# Reshaping a minibinder's interface with a mycobacterial universal stress protein

The binder covered a largely nonpolar surface on a putative universal stress protein from Mycobacteriales, made up of an exposed strand edge, the side of a neighboring helix and nearby loops. All structures and binding effects described here were computed, not measured.

Target sequence: MNYIVLVNDRPEGDAALTWALTTVNALGHTASATVHVVAAGGADAPGSPNYVAPQRTDDLAARLRASGVTHEIHSGIDDPASIIVRLAEHHNADMVVIGIRHRSAAMKMLLGSYTQRILLDTPCPVVAVKAPAN

Starting binder, 76 residues: HRTTYVFSVFREGGKVIVIASEKGPKLKVLLIAVVNTAEQAKNIVDMFKELYSKAEPVEFILKVSDDEELQRVLYN

The binder's third strand paired with the target's edge, with backbone hydrogen bonds joining binder L30, I32 and V34 to target K130, A128 and V126. Its first helix lay across target W19, T23, L27 and M95. Each step made one or two substitutions in the parent, meaning the best design up to that point. Substitutions always refer to the binder.

## Step 1: A33L+V35Y

In the model, A33L+V35Y rendered the binder far less sticky toward the target. Both positions lay on the pairing strand, where A33 had grazed target V126 and V127, and V35 had rested on target P125. The variant had no reliable bound arrangement. Larger side chains may have held the strands apart, though neither could be blamed individually. The starting design remained the parent.

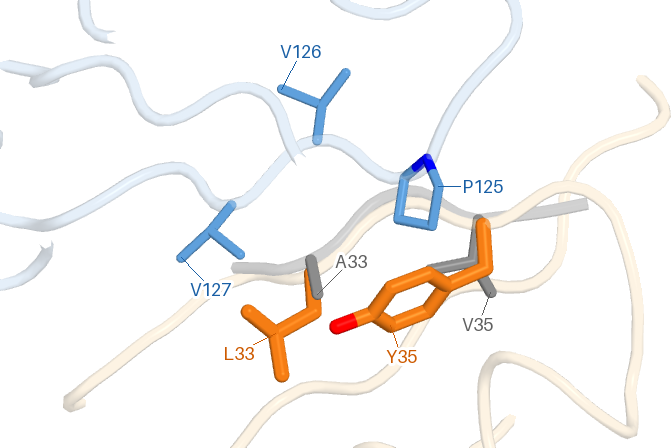
A33L+V35Y beside target P125, V126 and V127, with old side chains gray, new ones orange and target residues blue. These views use one predicted model apiece and draw its polar contacts as dashes; the description keeps to bonds found in a majority of the models.

## Step 2: L30Y+Y52M

The binder bearing L30Y+Y52M was predicted to engage the target less tightly than the parent did. L30 had formed a backbone hydrogen bond with target K130, which Y30 only brushed. On the helix, M52 lost the tyrosine's faint contact with target W19. Frayed strand pairing was a plausible cause, and the pair was dropped.

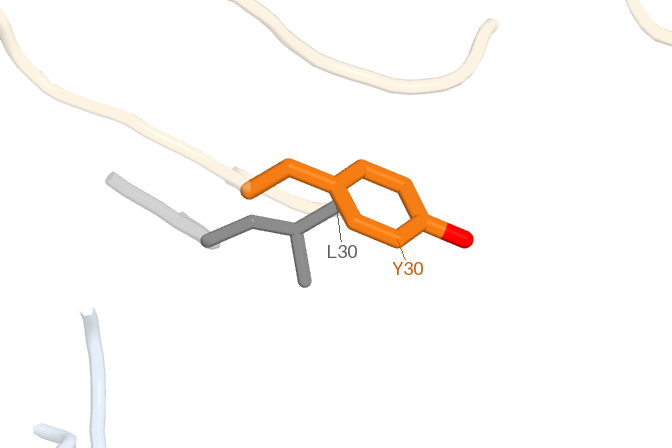
Close-up of L30Y, with no target residue near enough to be drawn.

## Step 3: V29E

Computed binding of the V29E variant was stronger than the parent's. On the pairing strand, valine had scarcely reached target K130, whereas the negatively charged glutamate formed a salt bridge with R103 in a target loop. Binder K54 also settled against target A26. Either contact could have contributed in this parent. V29E was carried forward.

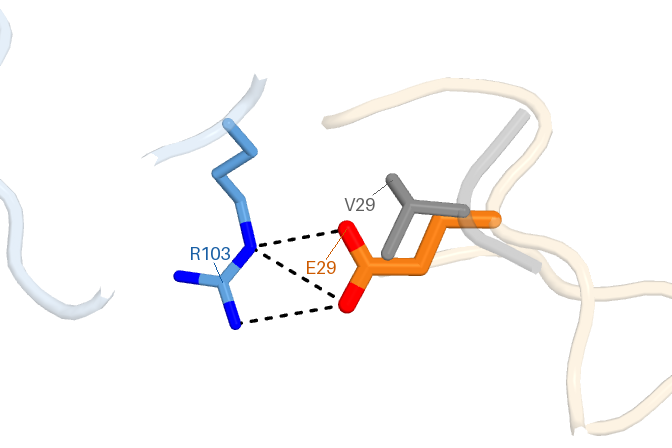
V29E with target R103.

## Step 4: K15F

With K15F, the binder likely ranked below the parent in affinity. K15, on the second strand, had both leaned on target L120 and hydrogen-bonded to its backbone. Phenylalanine kept the packing but had no side-chain donor. That loss probably outweighed a new contact between binder I32 and target M109, and lysine stayed.

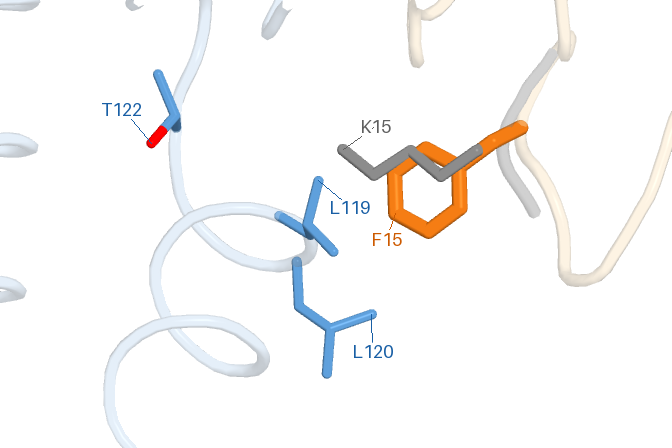
K15F with target L119, L120 and T122.

## Step 5: K15I+I32Y

K15I+I32Y made predicted binding weaker. Isoleucine gave up the hydrogen bond to target L120 and most of the packing there. Y32 preserved the backbone bond to target A128, but its side chain lay against target I100 and K130 instead of R103. The result agreed with a need for a donor at position 15, although tyrosine's share was unknown. Neither was kept.

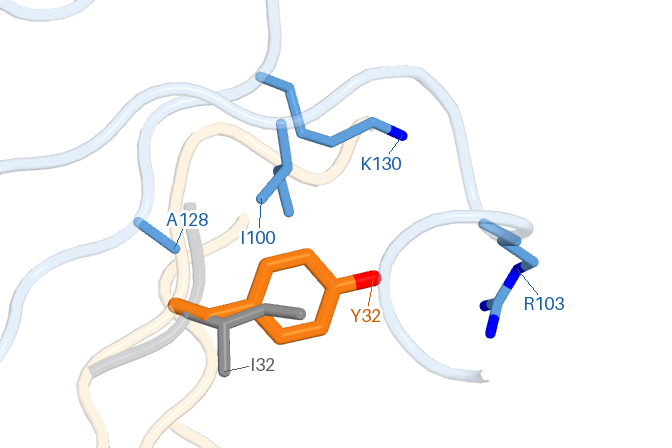
I32Y with target I100, R103, A128 and K130.

## Step 6: E12A+M47Q

The modelled effect of E12A+M47Q was a looser hold on the target. E12, on the first strand, had packed against target M107, and alanine made no lasting contact. On the helix, M47 had spanned target W19, L27 and M95, while the more polar glutamine reached only L27. Shedding this much packing probably explained the decline. The parent was unchanged.

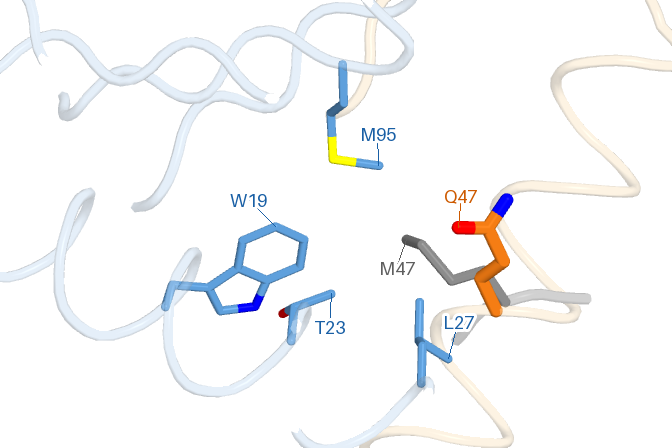
M47Q with target W19, T23, L27 and M95.

## Step 7: I44M+F48L

I44M+F48L rendered the binder stickier toward the target in the prediction. Both sat on the helix. I44 had only skimmed target M95, P125 and V127, whereas the longer, flexible methionine rested on V127. L48 touched target W19 less than phenylalanine had, and binder M47 left target M95. A better nonpolar fit over the target strand may have outweighed those losses, but the substitutions were not separated. Both joined V29E in the parent.

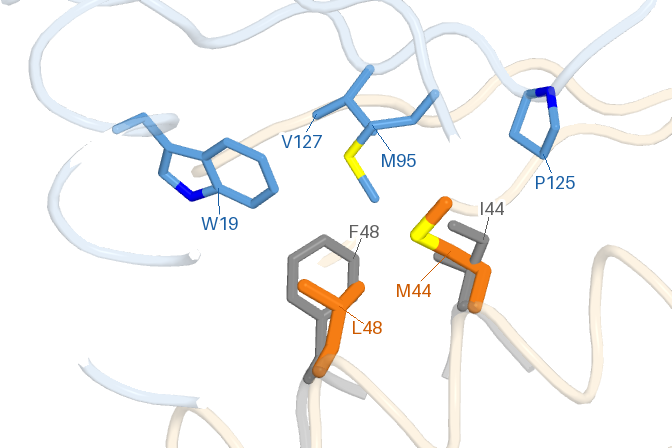
I44M+F48L with target W19, M95, P125 and V127.

## Step 8: L31F+Q40D

The binder bearing L31F+Q40D was expected to engage the target far less tightly than the parent. On the pairing strand, F31 retained leucine's contacts with target W19 and V127 and added V129. On the helix, D40 lost glutamine's contact with target P125, and L51 came away from target W19. Crowding by the ring or a charge near nonpolar surface could have been responsible, but the contacts alone did not explain so large a drop. Both were discarded.

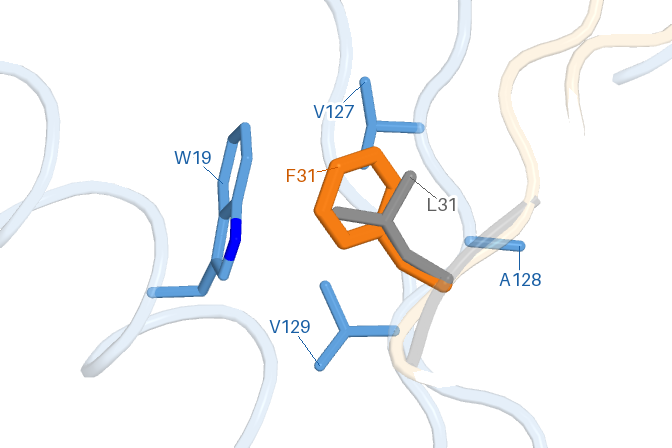
L31F with target W19, V127, A128 and V129.

## Step 9: E29S+L30K

Predicted binding of the E29S+L30K variant was on par with the parent's. Serine exchanged the salt bridge with target R103 for a hydrogen bond to target K130, and K30 maintained the backbone bond to that same residue. Binder I32 gained contact with target A106, while K54 lost a hydrogen bond to the backbone of target A26. These trades may have balanced out, and the parent stood.

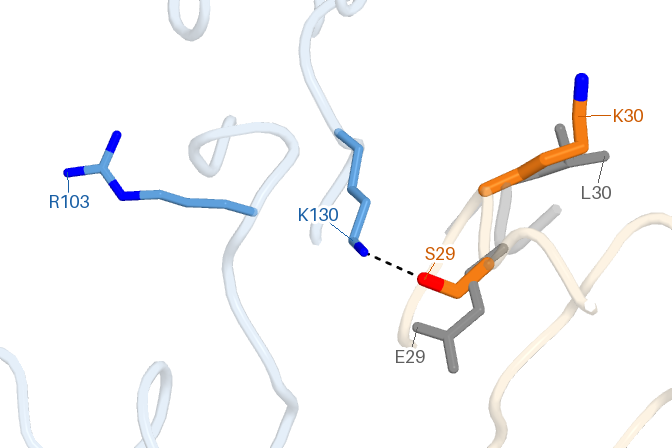
E29S+L30K with target R103 and K130.

## Step 10: A55L+V58S

With A55L+V58S, the binder likely ranked above the parent in affinity. On the helix, A55 had made no persistent contact, but leucine reached target T22. Position 58, on the fourth strand, stayed clear of the target either way. Binder N36 and K54 lost hydrogen bonds to the backbones of target P123 and A26, and Q40 left target P125. Extended helix packing was a possible source of the gain, though an indirect effect of serine could not be excluded. Both were carried forward.

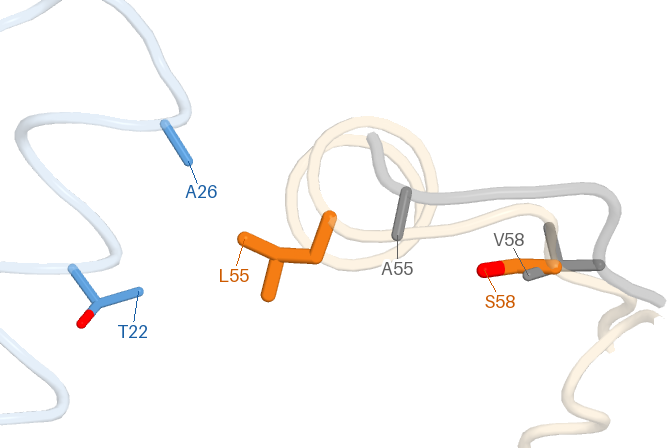
A55L+V58S with target T22 and A26.

## Step 11: E12A+M47Q

In this newer parent, E12A+M47Q made predicted binding no different. By now E12 only grazed target M107, and M47 packed on target L27 alone, as glutamine also did. Binder F10 and I19 took up contact with M107, and E29 hydrogen-bonded to the backbone of target A106, while I32 and L55 lost packing. The pair apparently had less to remove than in step 6, illustrating how a substitution's cost can depend on its background. It was not adopted.

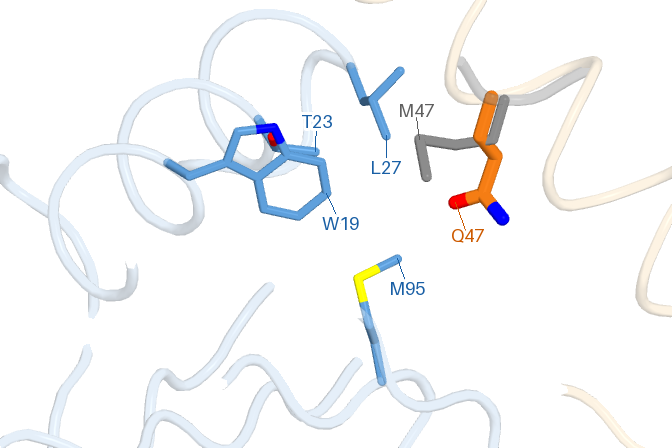
M47Q with target W19, T23, L27 and M95.

## Step 12: E29P

E29P left the modelled hold on the target neither tighter nor looser. In this parent, glutamate was merely brushing target R103 and K130. Proline still brushed K130, although binder I32 lost its packing on R103. With the salt bridge already absent, the charge seemed dispensable. E29 was retained.

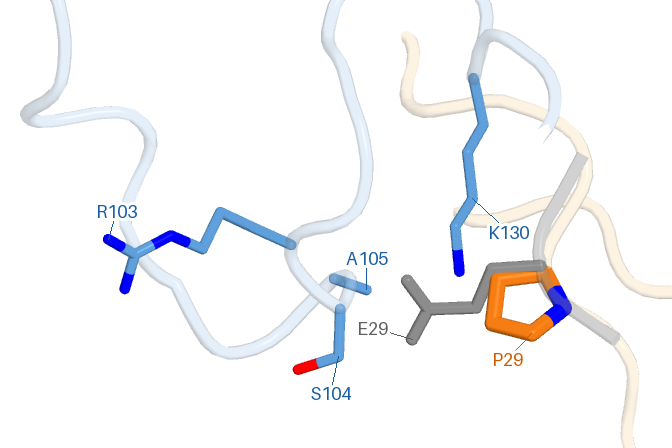
E29P with target R103, S104, A105 and K130.

## Step 13: L31N

By computation, L31N rendered the binder no more or less sticky. Asparagine, polar but close to leucine in size, still lay against target W19 and V127. Binder M47 regained target M95, L48 packed on W19, and Y52 hydrogen-bonded to W19. Those neighbors may have compensated for the reduced nonpolar character. Leucine stayed in the parent.

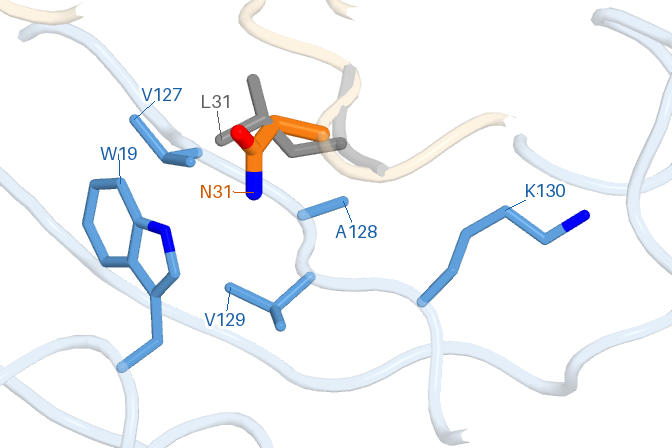
L31N with target W19, V127, A128, V129 and K130.

## Step 14: N36M

The binder bearing N36M was predicted to engage the target far less tightly than the parent did. N36, in the loop after the pairing strand, had only lightly touched target T122 and P123, yet methionine left no dependable model of the complex. Those contacts did not account for the effect; perhaps the turn required a small polar residue. N36M was dropped.

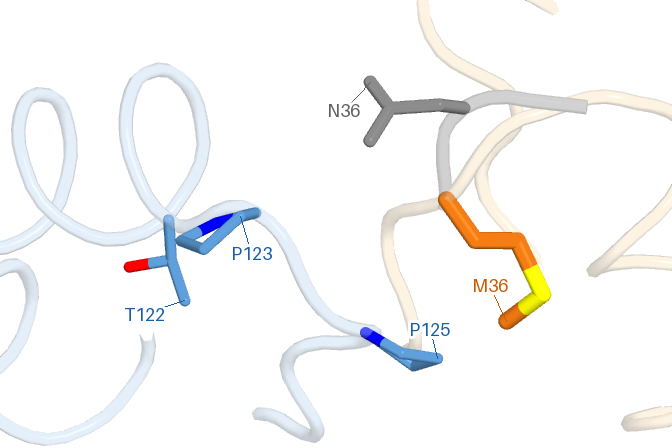
N36M with target T122, P123 and P125.

## Step 15: E50N

Computed binding of the E50N variant matched the parent's. The shorter, neutral side chain lay against target L27 from the helix, as glutamate had, and binder E29 picked up packing on target R103. The contact with L27 evidently did not rely on charge. The parent was kept.

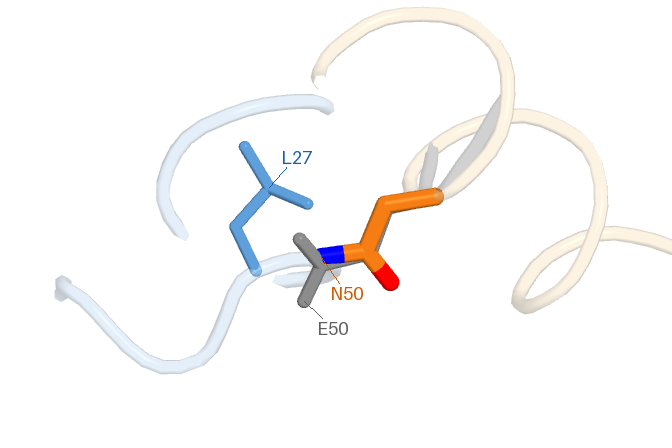
E50N with target L27.

## Step 16: N36S+L51T

With N36S+L51T, the binder likely ranked alongside the parent in affinity. Serine gave up the faint loop contacts with target T122 and P123. On the helix, T51 held target T23 but lost W19, while binder L48 moved onto W19 and M47 onto target M95. The tolerance of serine suggested that size or polarity mattered more than contact at position 36. Neither substitution was adopted.

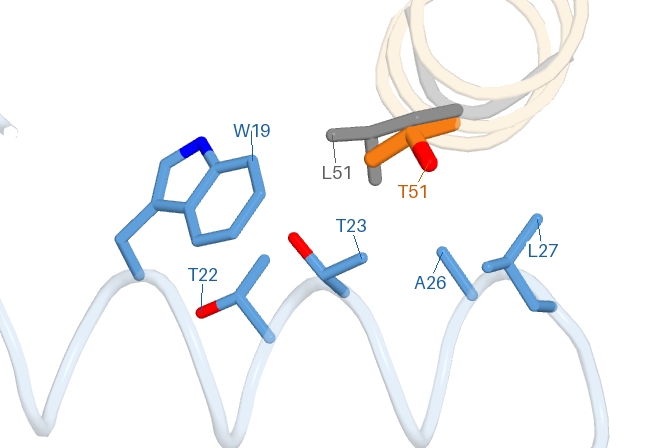
L51T with target W19, T22, T23, A26 and L27.

## Step 17: E29V+M44I

E29V+M44I made no appreciable difference to predicted binding. Both restored starting residues. V29 packed on target K130, more closely than glutamate had, and I44 on target P125 in place of V127. Binder Q40 returned to P125, while I32 and L55 lost target R103 and T22. Neither E29 nor M44 therefore appeared essential in this background, and the parent stood.

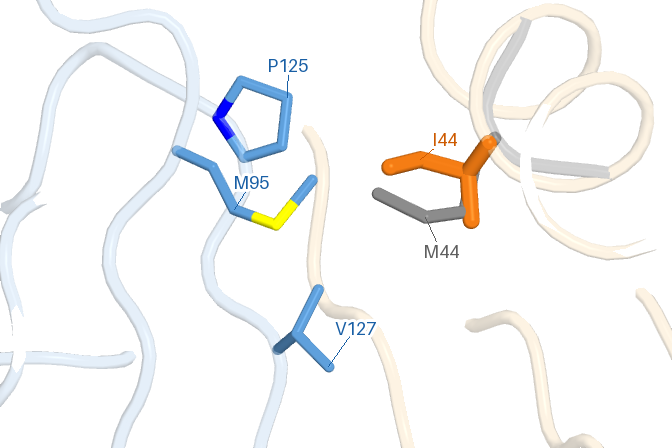
M44I with target M95, P125 and V127.

## The resulting design

The best design carried V29E+I44M+F48L+A55L+V58S. It was predicted to bind far better than the starting binder, with a confidently modelled interface.

Its sequence: HRTTYVFSVFREGGKVIVIASEKGPKLKELLIAVVNTAEQAKNMVDMLKELYSKLEPSEFILKVSDDEELQRVLYN

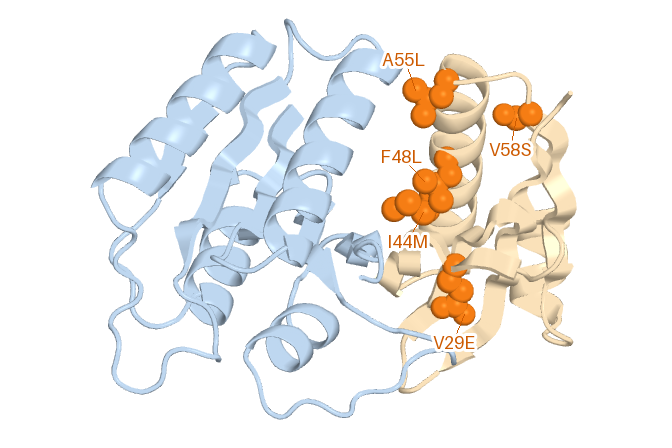
The whole complex, with the target pale blue, the binder pale orange and side chains differing from the start as orange spheres.

## What the predictions favored on this target

The predictions favored an intact strand pairing, from binder positions 30, 32 and 34 to target K130, A128 and V126, with compact side chains at 31, 33 and 35. Every variant that introduced an aromatic ring along this strand fared worse, although each carried a second substitution. At binder position 15, they favored lysine, able both to pack on target L120 and to donate a hydrogen bond to its backbone.

On the binder's helix, the best model used flexible or medium-sized nonpolar residues: M44 on target V127, M47 on L27, L51 on W19 and T23, and L55 on T22. Polar replacements at 47 and 51 were tolerated when neighbors took up contacts, and positions 29 and 50 ultimately needed no charge.

The changes to avoid were removing the donor at 15, enlarging 33 and 35 together, combining L31F with Q40D, and placing methionine at 36, where the predictions favored a small polar side chain.